# Substitutions in a minibinder against a bacterial pilus assembly protein

The target was a bacterial pilus assembly protein.

Target sequence: MTARIADAGFIIALNSSDPGERSWARGVLGKWKAPFVTCEGALVEAAHFCSPALVTRLVEDGDFVVAFDLAEQIGPVRALLEKYQDQEMDLTDACVVRMSELFPDCRVFSVDSDFKVYRRFRDRTIPTVYPPDLE

Starting binder sequence: SDDDNGNGFSPKASPKQQRDFKKFLMKVIKVLRKLMAKEDEGILDKLYEAVKKGNPRRVKRLLEKLLKRAKVKQAKKAVEYGLRRAKGAI

Predicted starting complex, target first:
Amino acid sequence: MTARIADAGFIIALNSSDPGERSWARGVLGKWKAPFVTCEGALVEAAHFCSPALVTRLVEDGDFVVAFDLAEQIGPVRALLEKYQDQEMDLTDACVVRMSELFPDCRVFSVDSDFKVYRRFRDRTIPTVYPPDLE
Amino acid sequence: SDDDNGNGFSPKASPKQQRDFKKFLMKVIKVLRKLMAKEDEGILDKLYEAVKKGNPRRVKRLLEKLLKRAKVKQAKKAVEYGLRRAKGAI
């Protein structure tokens, strides 16, 4: 089964005041029975822009599952940060890219065009789903 | 158009949507005050006033200026999240 990986931008979109963005994100969330997987960094980043109560409810209700252990993955994460230093890759981005390697059959849900630049497995593109206004 | 909206929002934007927009943009400003350089404080003050007045076209223009000046990814992300909301509010 294809893993659905959410970055913070997708989580933020779920509660957007913009009806088009919200409808897109909620429509994606509602299409599949399996939860999204994410990392704690994406949840913390999203909570700066959404209510923390909302973000934690999404995890409690089973819509999102934290499926990443930064301590276990610290080596590959550091390598990604070093590789993309000139892109100013942040820690959350590195964790999401690493998740796309841990779940090789995946799609990343994002609003960040830098996922078009990042590569997994050294030189492979990352399958990414964007809202319609980004492609 | 700008002159047709009265408060600068799309005619389709409900009062709740306008309040939610302002709340979101105030959170964006809070993040950016921590991440932008000291010389950008004036632009952030103008952004605060534009959000308070409910002028999403001016919010968009000020965020575009901030995007060019942002030096770290977290600031660029915050600006982009704000831009997505400003675009939708127009």

All structures and binding effects described here were predicted computationally, not measured.

## 1. D20G+R85K

With D20G+R85K, the binder was predicted to bind less readily than its parent, the starting design. On binder helix 4, Arg85 had paired with target Glu21 and hydrogen-bonded to Ser16 and the Ile12 backbone. Lysine traded all this for a hydrogen bond to target Ser17, plausibly because an amine cannot span partners as a guanidinium can. Gly20 lost a glancing contact with that serine and may also have loosened binder helix 1. The parent was kept.

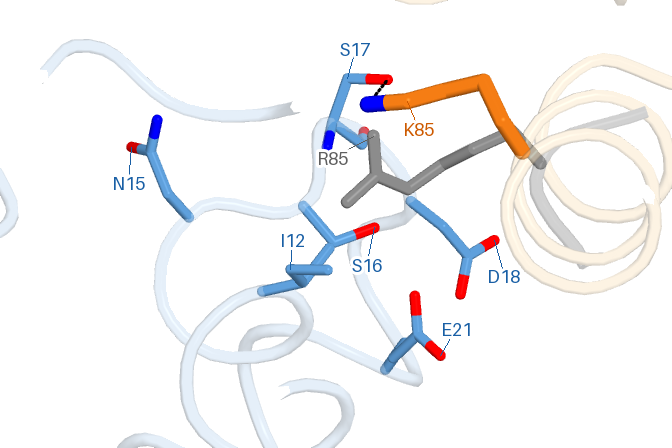
R85K near target Ile12, Ser16, Ser17 and Glu21, with the old side chain gray, the new one orange and target residues blue. Dashes in these pictures mark polar contacts in a single prediction; the text follows the consensus of the predictions, so the two can differ.

## 2. K27R+Y81N

The K27R+Y81N variant lost much of its predicted affinity and could not be placed reliably on the target. In the parent, Tyr81 on helix 4 lay against target Gly9, Ile12, Phe49 and Val111 and hydrogen-bonded to Glu45. Asparagine is probably too short and polar to cover that patch, although changing binder Lys27, which rested on target Phe49, may have contributed.

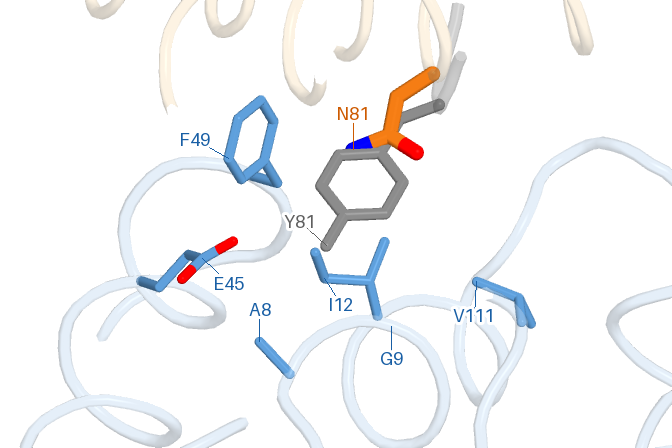
Y81N with target Gly9, Ile12, Glu45, Phe49 and Val111.

## 3. F21V+F24Y

What F21V+F24Y produced in the model was far weaker binding. Contacts from binder helix 1 hardly changed: position 21 still grazed target Ser17, and Tyr24 still met target Ile12 and Phe49. Binder Arg85, however, lost its hydrogen bond to the target backbone. An added hydroxyl in a nonpolar patch could be costly, but the contacts did not fully explain so large a drop.

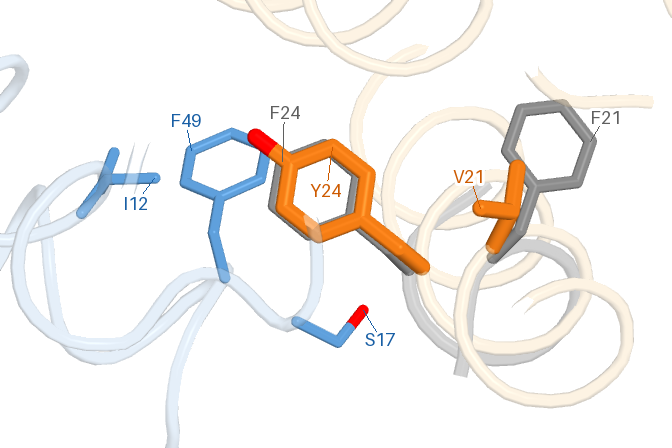
F21V+F24Y with target Ile12, Ser17 and Phe49.

## 4. F21Q+Q74Y

F21Q+Q74Y likely disfavored complex formation. On binder helix 4, Gln74 had only brushed target Asp90, whereas tyrosine reached Glu45, His48 and Phe49 and hydrogen-bonded to the histidine. Binder Gln21 still grazed target Ser17, and binder Arg85 again let go of the target backbone. The added contacts were not enough, perhaps because Phe21 had helped support the binder's own fold.

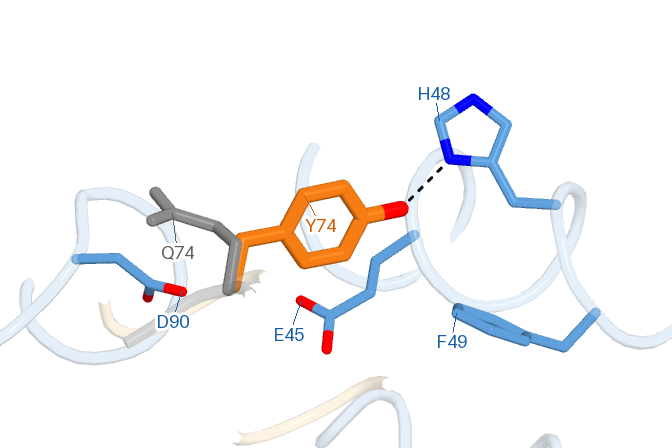
Q74Y with target Glu45, His48, Phe49 and Asp90.

## 5. K27F+K77R

Carrying K27F+K77R, the binder was expected to bind far less readily, and no dependable pose emerged. Lys77, on the parent's helix 4, had formed salt bridges with target Glu45, Asp90 and Asp93. Arginine keeps the charge, but its broader head may not fit among those carboxylates. Its effect could not be separated from that of replacing binder Lys27 beside target Phe49.

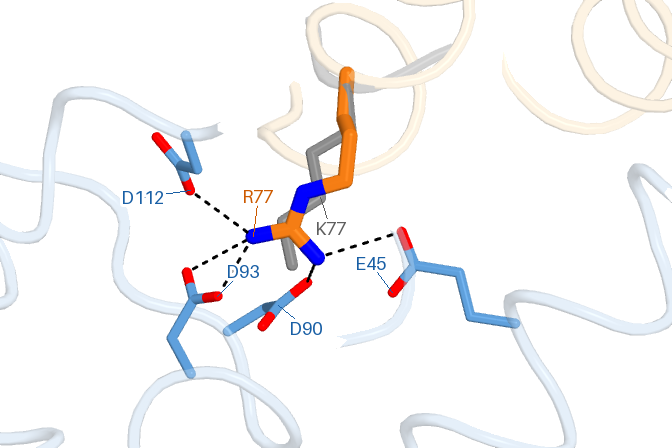
K77R with target Glu45, Asp90, Asp93 and Asp112.

## 6. F24Y+Q74Y

The F24Y+Q74Y variant suffered a large loss of computed affinity, and its placement became uncertain. The parent's Phe24 had rested on target Ile12 and Phe49, with its Gln74 near target Asp90. Both variants containing Tyr24 had now fared very poorly, which cast suspicion on that hydroxyl without isolating it.

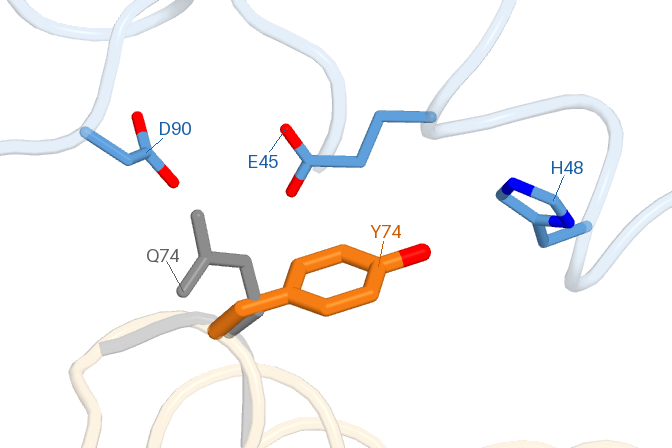
Q74Y, laid onto the parent's pose, with target Glu45, His48 and Asp90.

## 7. Y81W+K87Y

Y81W+K87Y produced far weaker predicted binding, with no trustworthy complex. Binder Lys87 had no persistent target contact in this parent, so position 81 was the likelier cause. Tryptophan is aromatic, but it is bulkier than tyrosine and lacks the hydroxyl suited to target Glu45.

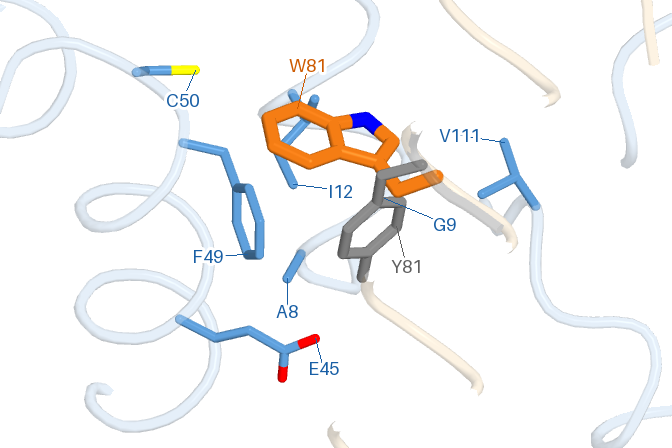
Y81W, superimposed on the parent's pose, with target Gly9, Ile12, Glu45, Phe49 and Val111.

## 8. D20Q+K73N

D20Q+K73N was predicted to disfavor complex formation strongly, and it left the pose unresolved. Lys73 on binder helix 4 had reached past target Glu88 and Asp90 to pair with Asp93, Asp112 and Asp114 and hydrogen-bond to Tyr118. Asparagine has neither the length nor the charge for that acidic pocket. This probably mattered more than replacing the binder's peripheral Asp20.

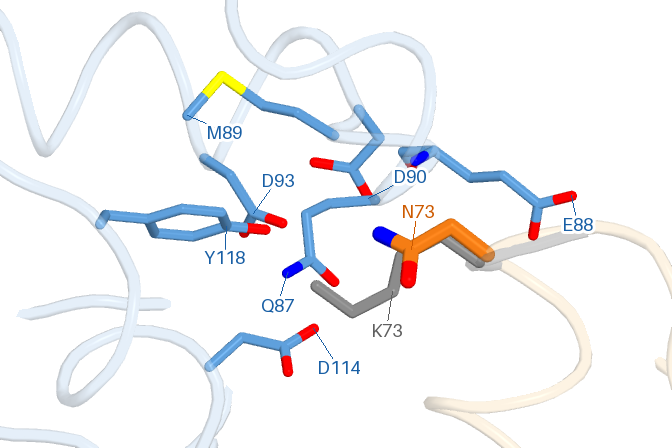
K73N, laid onto the parent's pose, with target Glu88, Asp90, Asp93, Asp114 and Tyr118.

## 9. D20E+R84D

With D20E+R84D, the modelled binder bound far less readily. Its Arg84, on helix 4, had bridged target Glu21 and Asp133 and leaned on Val111. Aspartate instead put a negative charge beside Glu21, presumably turning attraction into repulsion. Binder Lys77 also lost its packing against target Glu45, while binder Glu20 found no lasting partner.

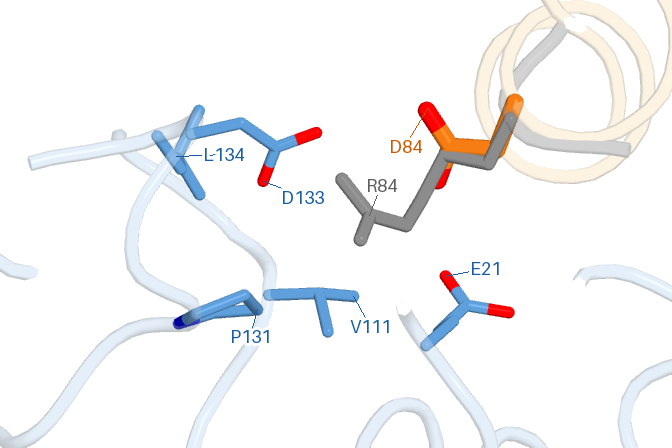
R84D with target Glu21, Val111 and Asp133.

## 10. F24G+R85H

The F24G+R85H variant lost predicted affinity heavily and had no convincing pose. Glycine removed the binder ring that had covered target Ile12 and Phe49, and it is also a poor helix former. Histidine, shorter than arginine and mostly neutral, was unlikely to maintain the links from binder position 85 to target Ile12, Ser16 and Glu21. Either substitution could have been responsible.

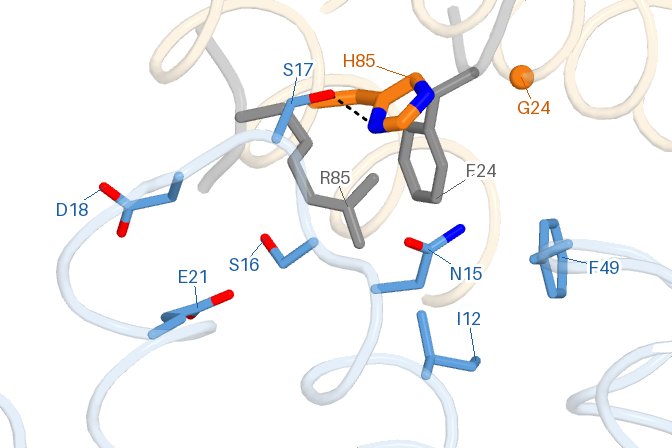
F24G+R85H with target Ile12, Ser16, Glu21 and Phe49.

## 11. Q17R+A89V

What Q17R+A89V produced was tighter predicted binding, and this variant replaced the starting design as parent. On binder helix 1, Gln17 had skimmed target Ser17 and Pro19. Arginine formed a salt bridge with target Asp18 and a hydrogen bond to the Ser17 backbone, a plausible source of the gain. Binder Val89 made no sustained target contact, though an indirect contribution remained possible. Elsewhere, binder Gln74 settled against target Asp90, and binder Arg85 lost its bond to the target backbone.

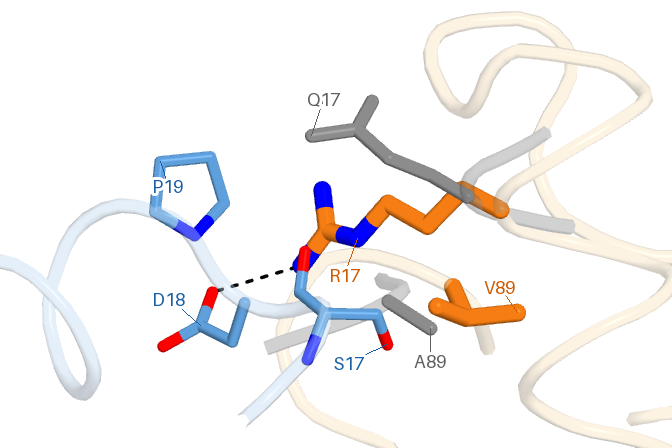
Q17R+A89V with target Ser17, Asp18 and Pro19.

## 12. L25I+V59I

L25I+V59I likely favored complex formation and was carried forward. Neither position, on binder helices 1 and 3 respectively, engaged the target before or after. Binder Tyr81 did regain the packing against target Val111 seen in the starting design. These conservative hydrophobic substitutions may have adjusted how the binder's helices sat together.

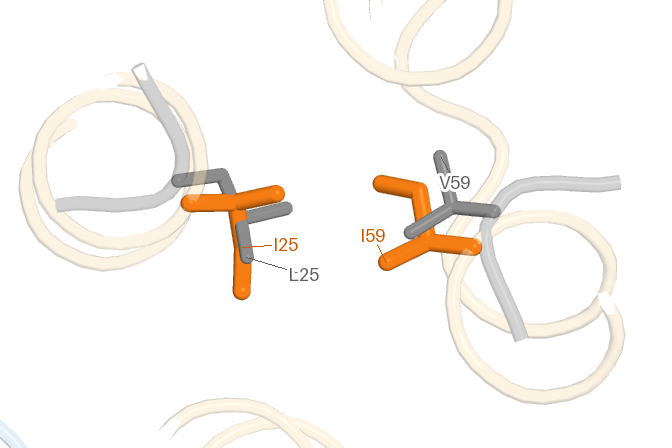
L25I+V59I in the binder, with no target residue near enough to draw.

## 13. K23E+I90L

Given K23E+I90L, the binder was predicted to bind more readily, and it became the next parent. Its position 23 on helix 1 and position 90 at the C terminus had no stable target contacts in either form, so the contacts did not explain the gain. One possibility is that glutamate eased repulsion within a lysine-rich helix.

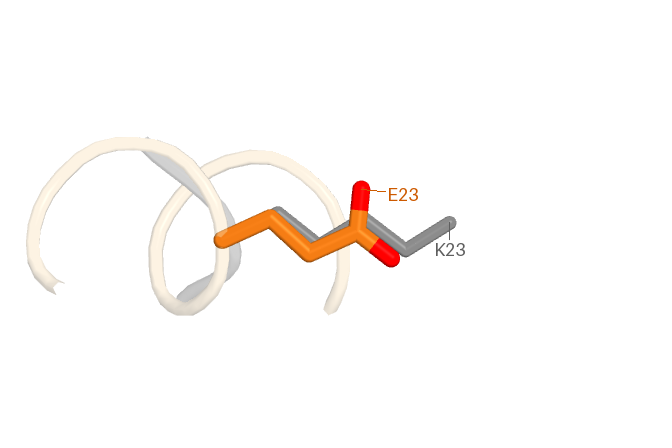
K23E in the binder, with no target residue within drawing distance.

## 14. N5D+A37S

The N5D+A37S variant kept roughly the same computed affinity, and the parent was retained. Both positions lay in binder loops and made no lasting target contact before or after, consistent with their tolerating these modest changes.

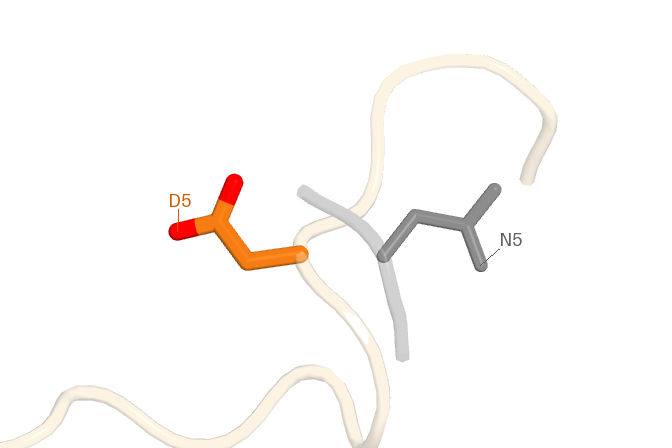
N5D in the binder, with no target residue close enough to show.

## 15. K65E+K87R

K65E+K87R yielded essentially unaltered predicted binding and was not adopted. Position 65 on binder helix 3 stayed out of the interface. Binder Lys87 had by now acquired a salt bridge to target Asp133, which arginine kept while also pairing with Asp18. Binder Arg17 and Arg85 gained packing against target Ser17, binder Asp20 lost it, and binder Arg84 settled against target Glu21. The extra salt bridge brought no evident benefit, perhaps because water competes well at an interface's edge.

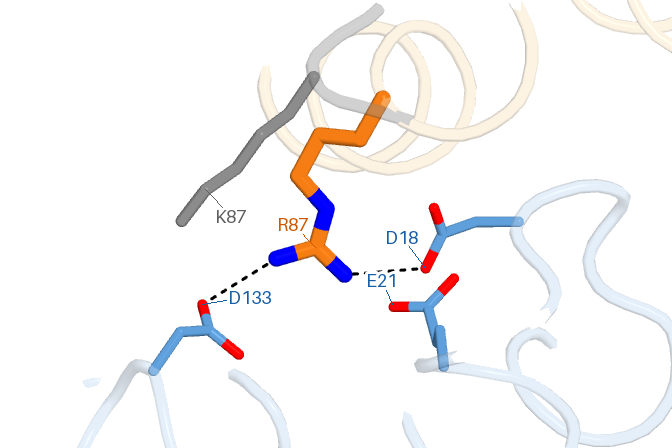
K87R with target Asp18, Glu21 and Asp133.

## 16. Y81R+K87R

Y81R+K87R was expected to disfavor complex formation. Binder Arg81 still lay along target Ile12 and Phe49 and formed a salt bridge with Glu45, but it gave up Gly9 and Val111. Binder Arg87 simply preserved the pairing with target Asp133. Arginine's long chain and polar tip seemed to mimic tyrosine in part, which could explain why this variant held a pose when those containing Asn81 or Trp81 had not.

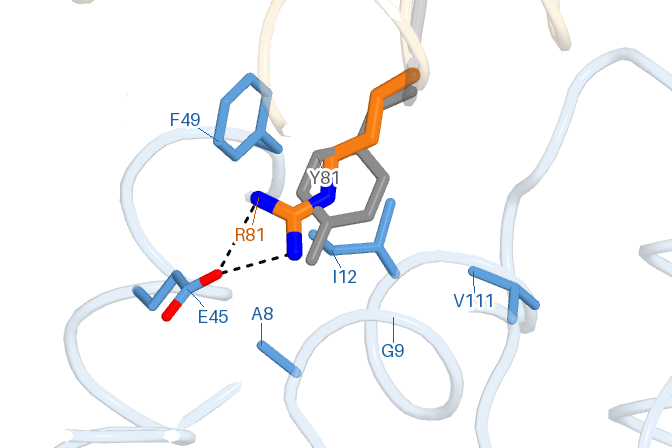
Y81R with target Gly9, Ile12, Glu45, Phe49 and Val111.

## 17. K77E+R84L

With K77E+R84L, the binder was computed to bind far less readily and had no well-defined position on the target. Glutamate reversed the charge facing target Glu45, Asp90 and Asp93, while leucine could not replace the salt bridges to target Glu21 and Asp133. Both substitutions probably eroded the match between binder helix 4 and this acidic surface.

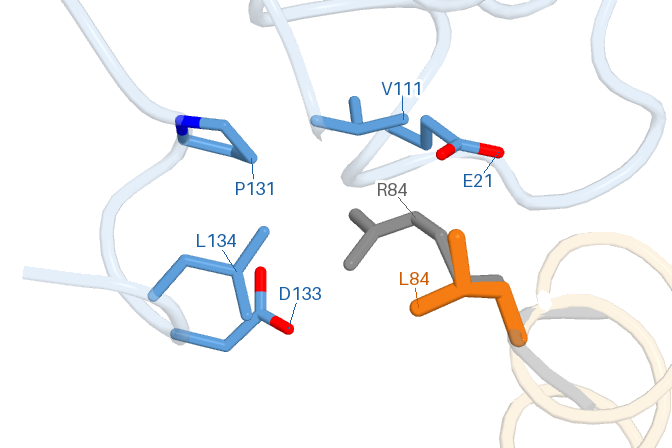
R84L, superimposed on the parent's pose, with target Glu21, Val111 and Asp133.

## 18. R17Q+K87R

The R17Q+K87R variant approximately kept its predicted affinity, so the parent stood. In this parent, Arg17 merely rested on target Pro19, without its earlier salt bridge, and the restored glutamine grazed target Ser17. Binder Arg87 maintained the link to target Asp133. Arg17 therefore appeared dispensable in this background.

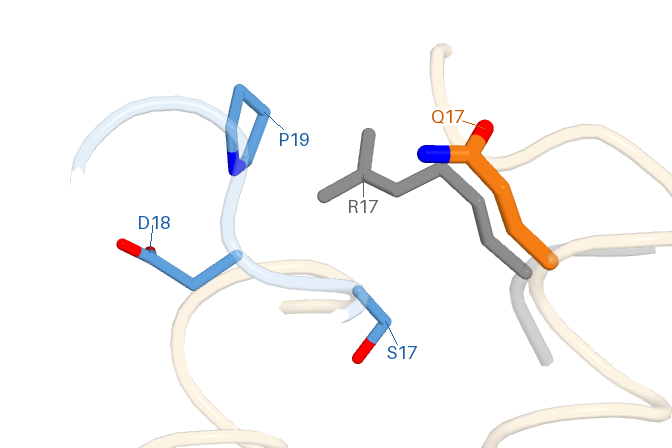
R17Q with target Ser17, Asp18 and Pro19.

## The final design and what the target favors

The best design was variant 13, carrying Q17R+K23E+L25I+V59I+A89V+I90L. It had a confidently modelled interface and was predicted to bind far better than the starting design.

Final binder sequence: SDDDNGNGFSPKASPKRQRDFKEFIMKVIKVLRKLMAKEDEGILDKLYEAVKKGNPRRIKRLLEKLLKRAKVKQAKKAVEYGLRRAKGVL

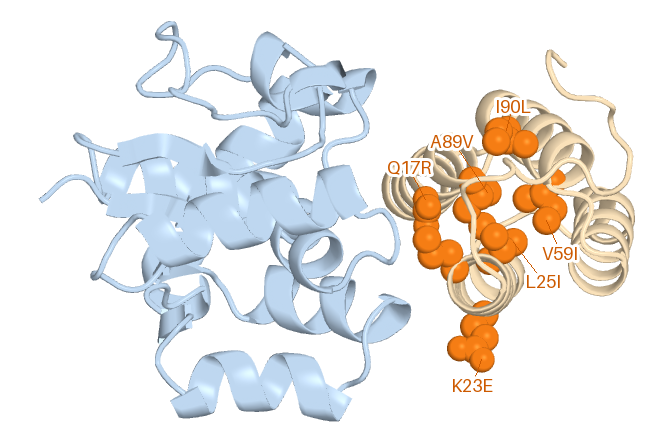
The final complex, with the target pale blue, the binder pale orange and side chains that differ from the start as orange spheres.

The predictions favored a basic helix 4 laid against the target's acidic surface. On the binder, that meant Lys73 facing target Asp93, Asp112 and Asp114, Lys76 facing Glu88, and Lys77 facing Glu45, Asp90 and Asp93. Further along, binder Arg84 and Arg85 suited the region around target Glu21, and either lysine or arginine at 87 served target Asp133.

They also favored nonpolar cover for target Ile12 and Phe49. Binder Phe24 and Tyr81 supplied it, with Lys27, Val28, Val31 and Ala78 closing around Phe49 and the tyrosine also bonding to target Glu45.

The substitutions to avoid, judging from paired changes, were those that removed or reversed the central positive charges or reshaped those aromatic residues. Even conservative swaps such as K77R, R85K and F24Y appeared only in variants predicted to be weaker. The predicted gains came from keeping this central set intact and varying positions at the rim of the interface or outside it.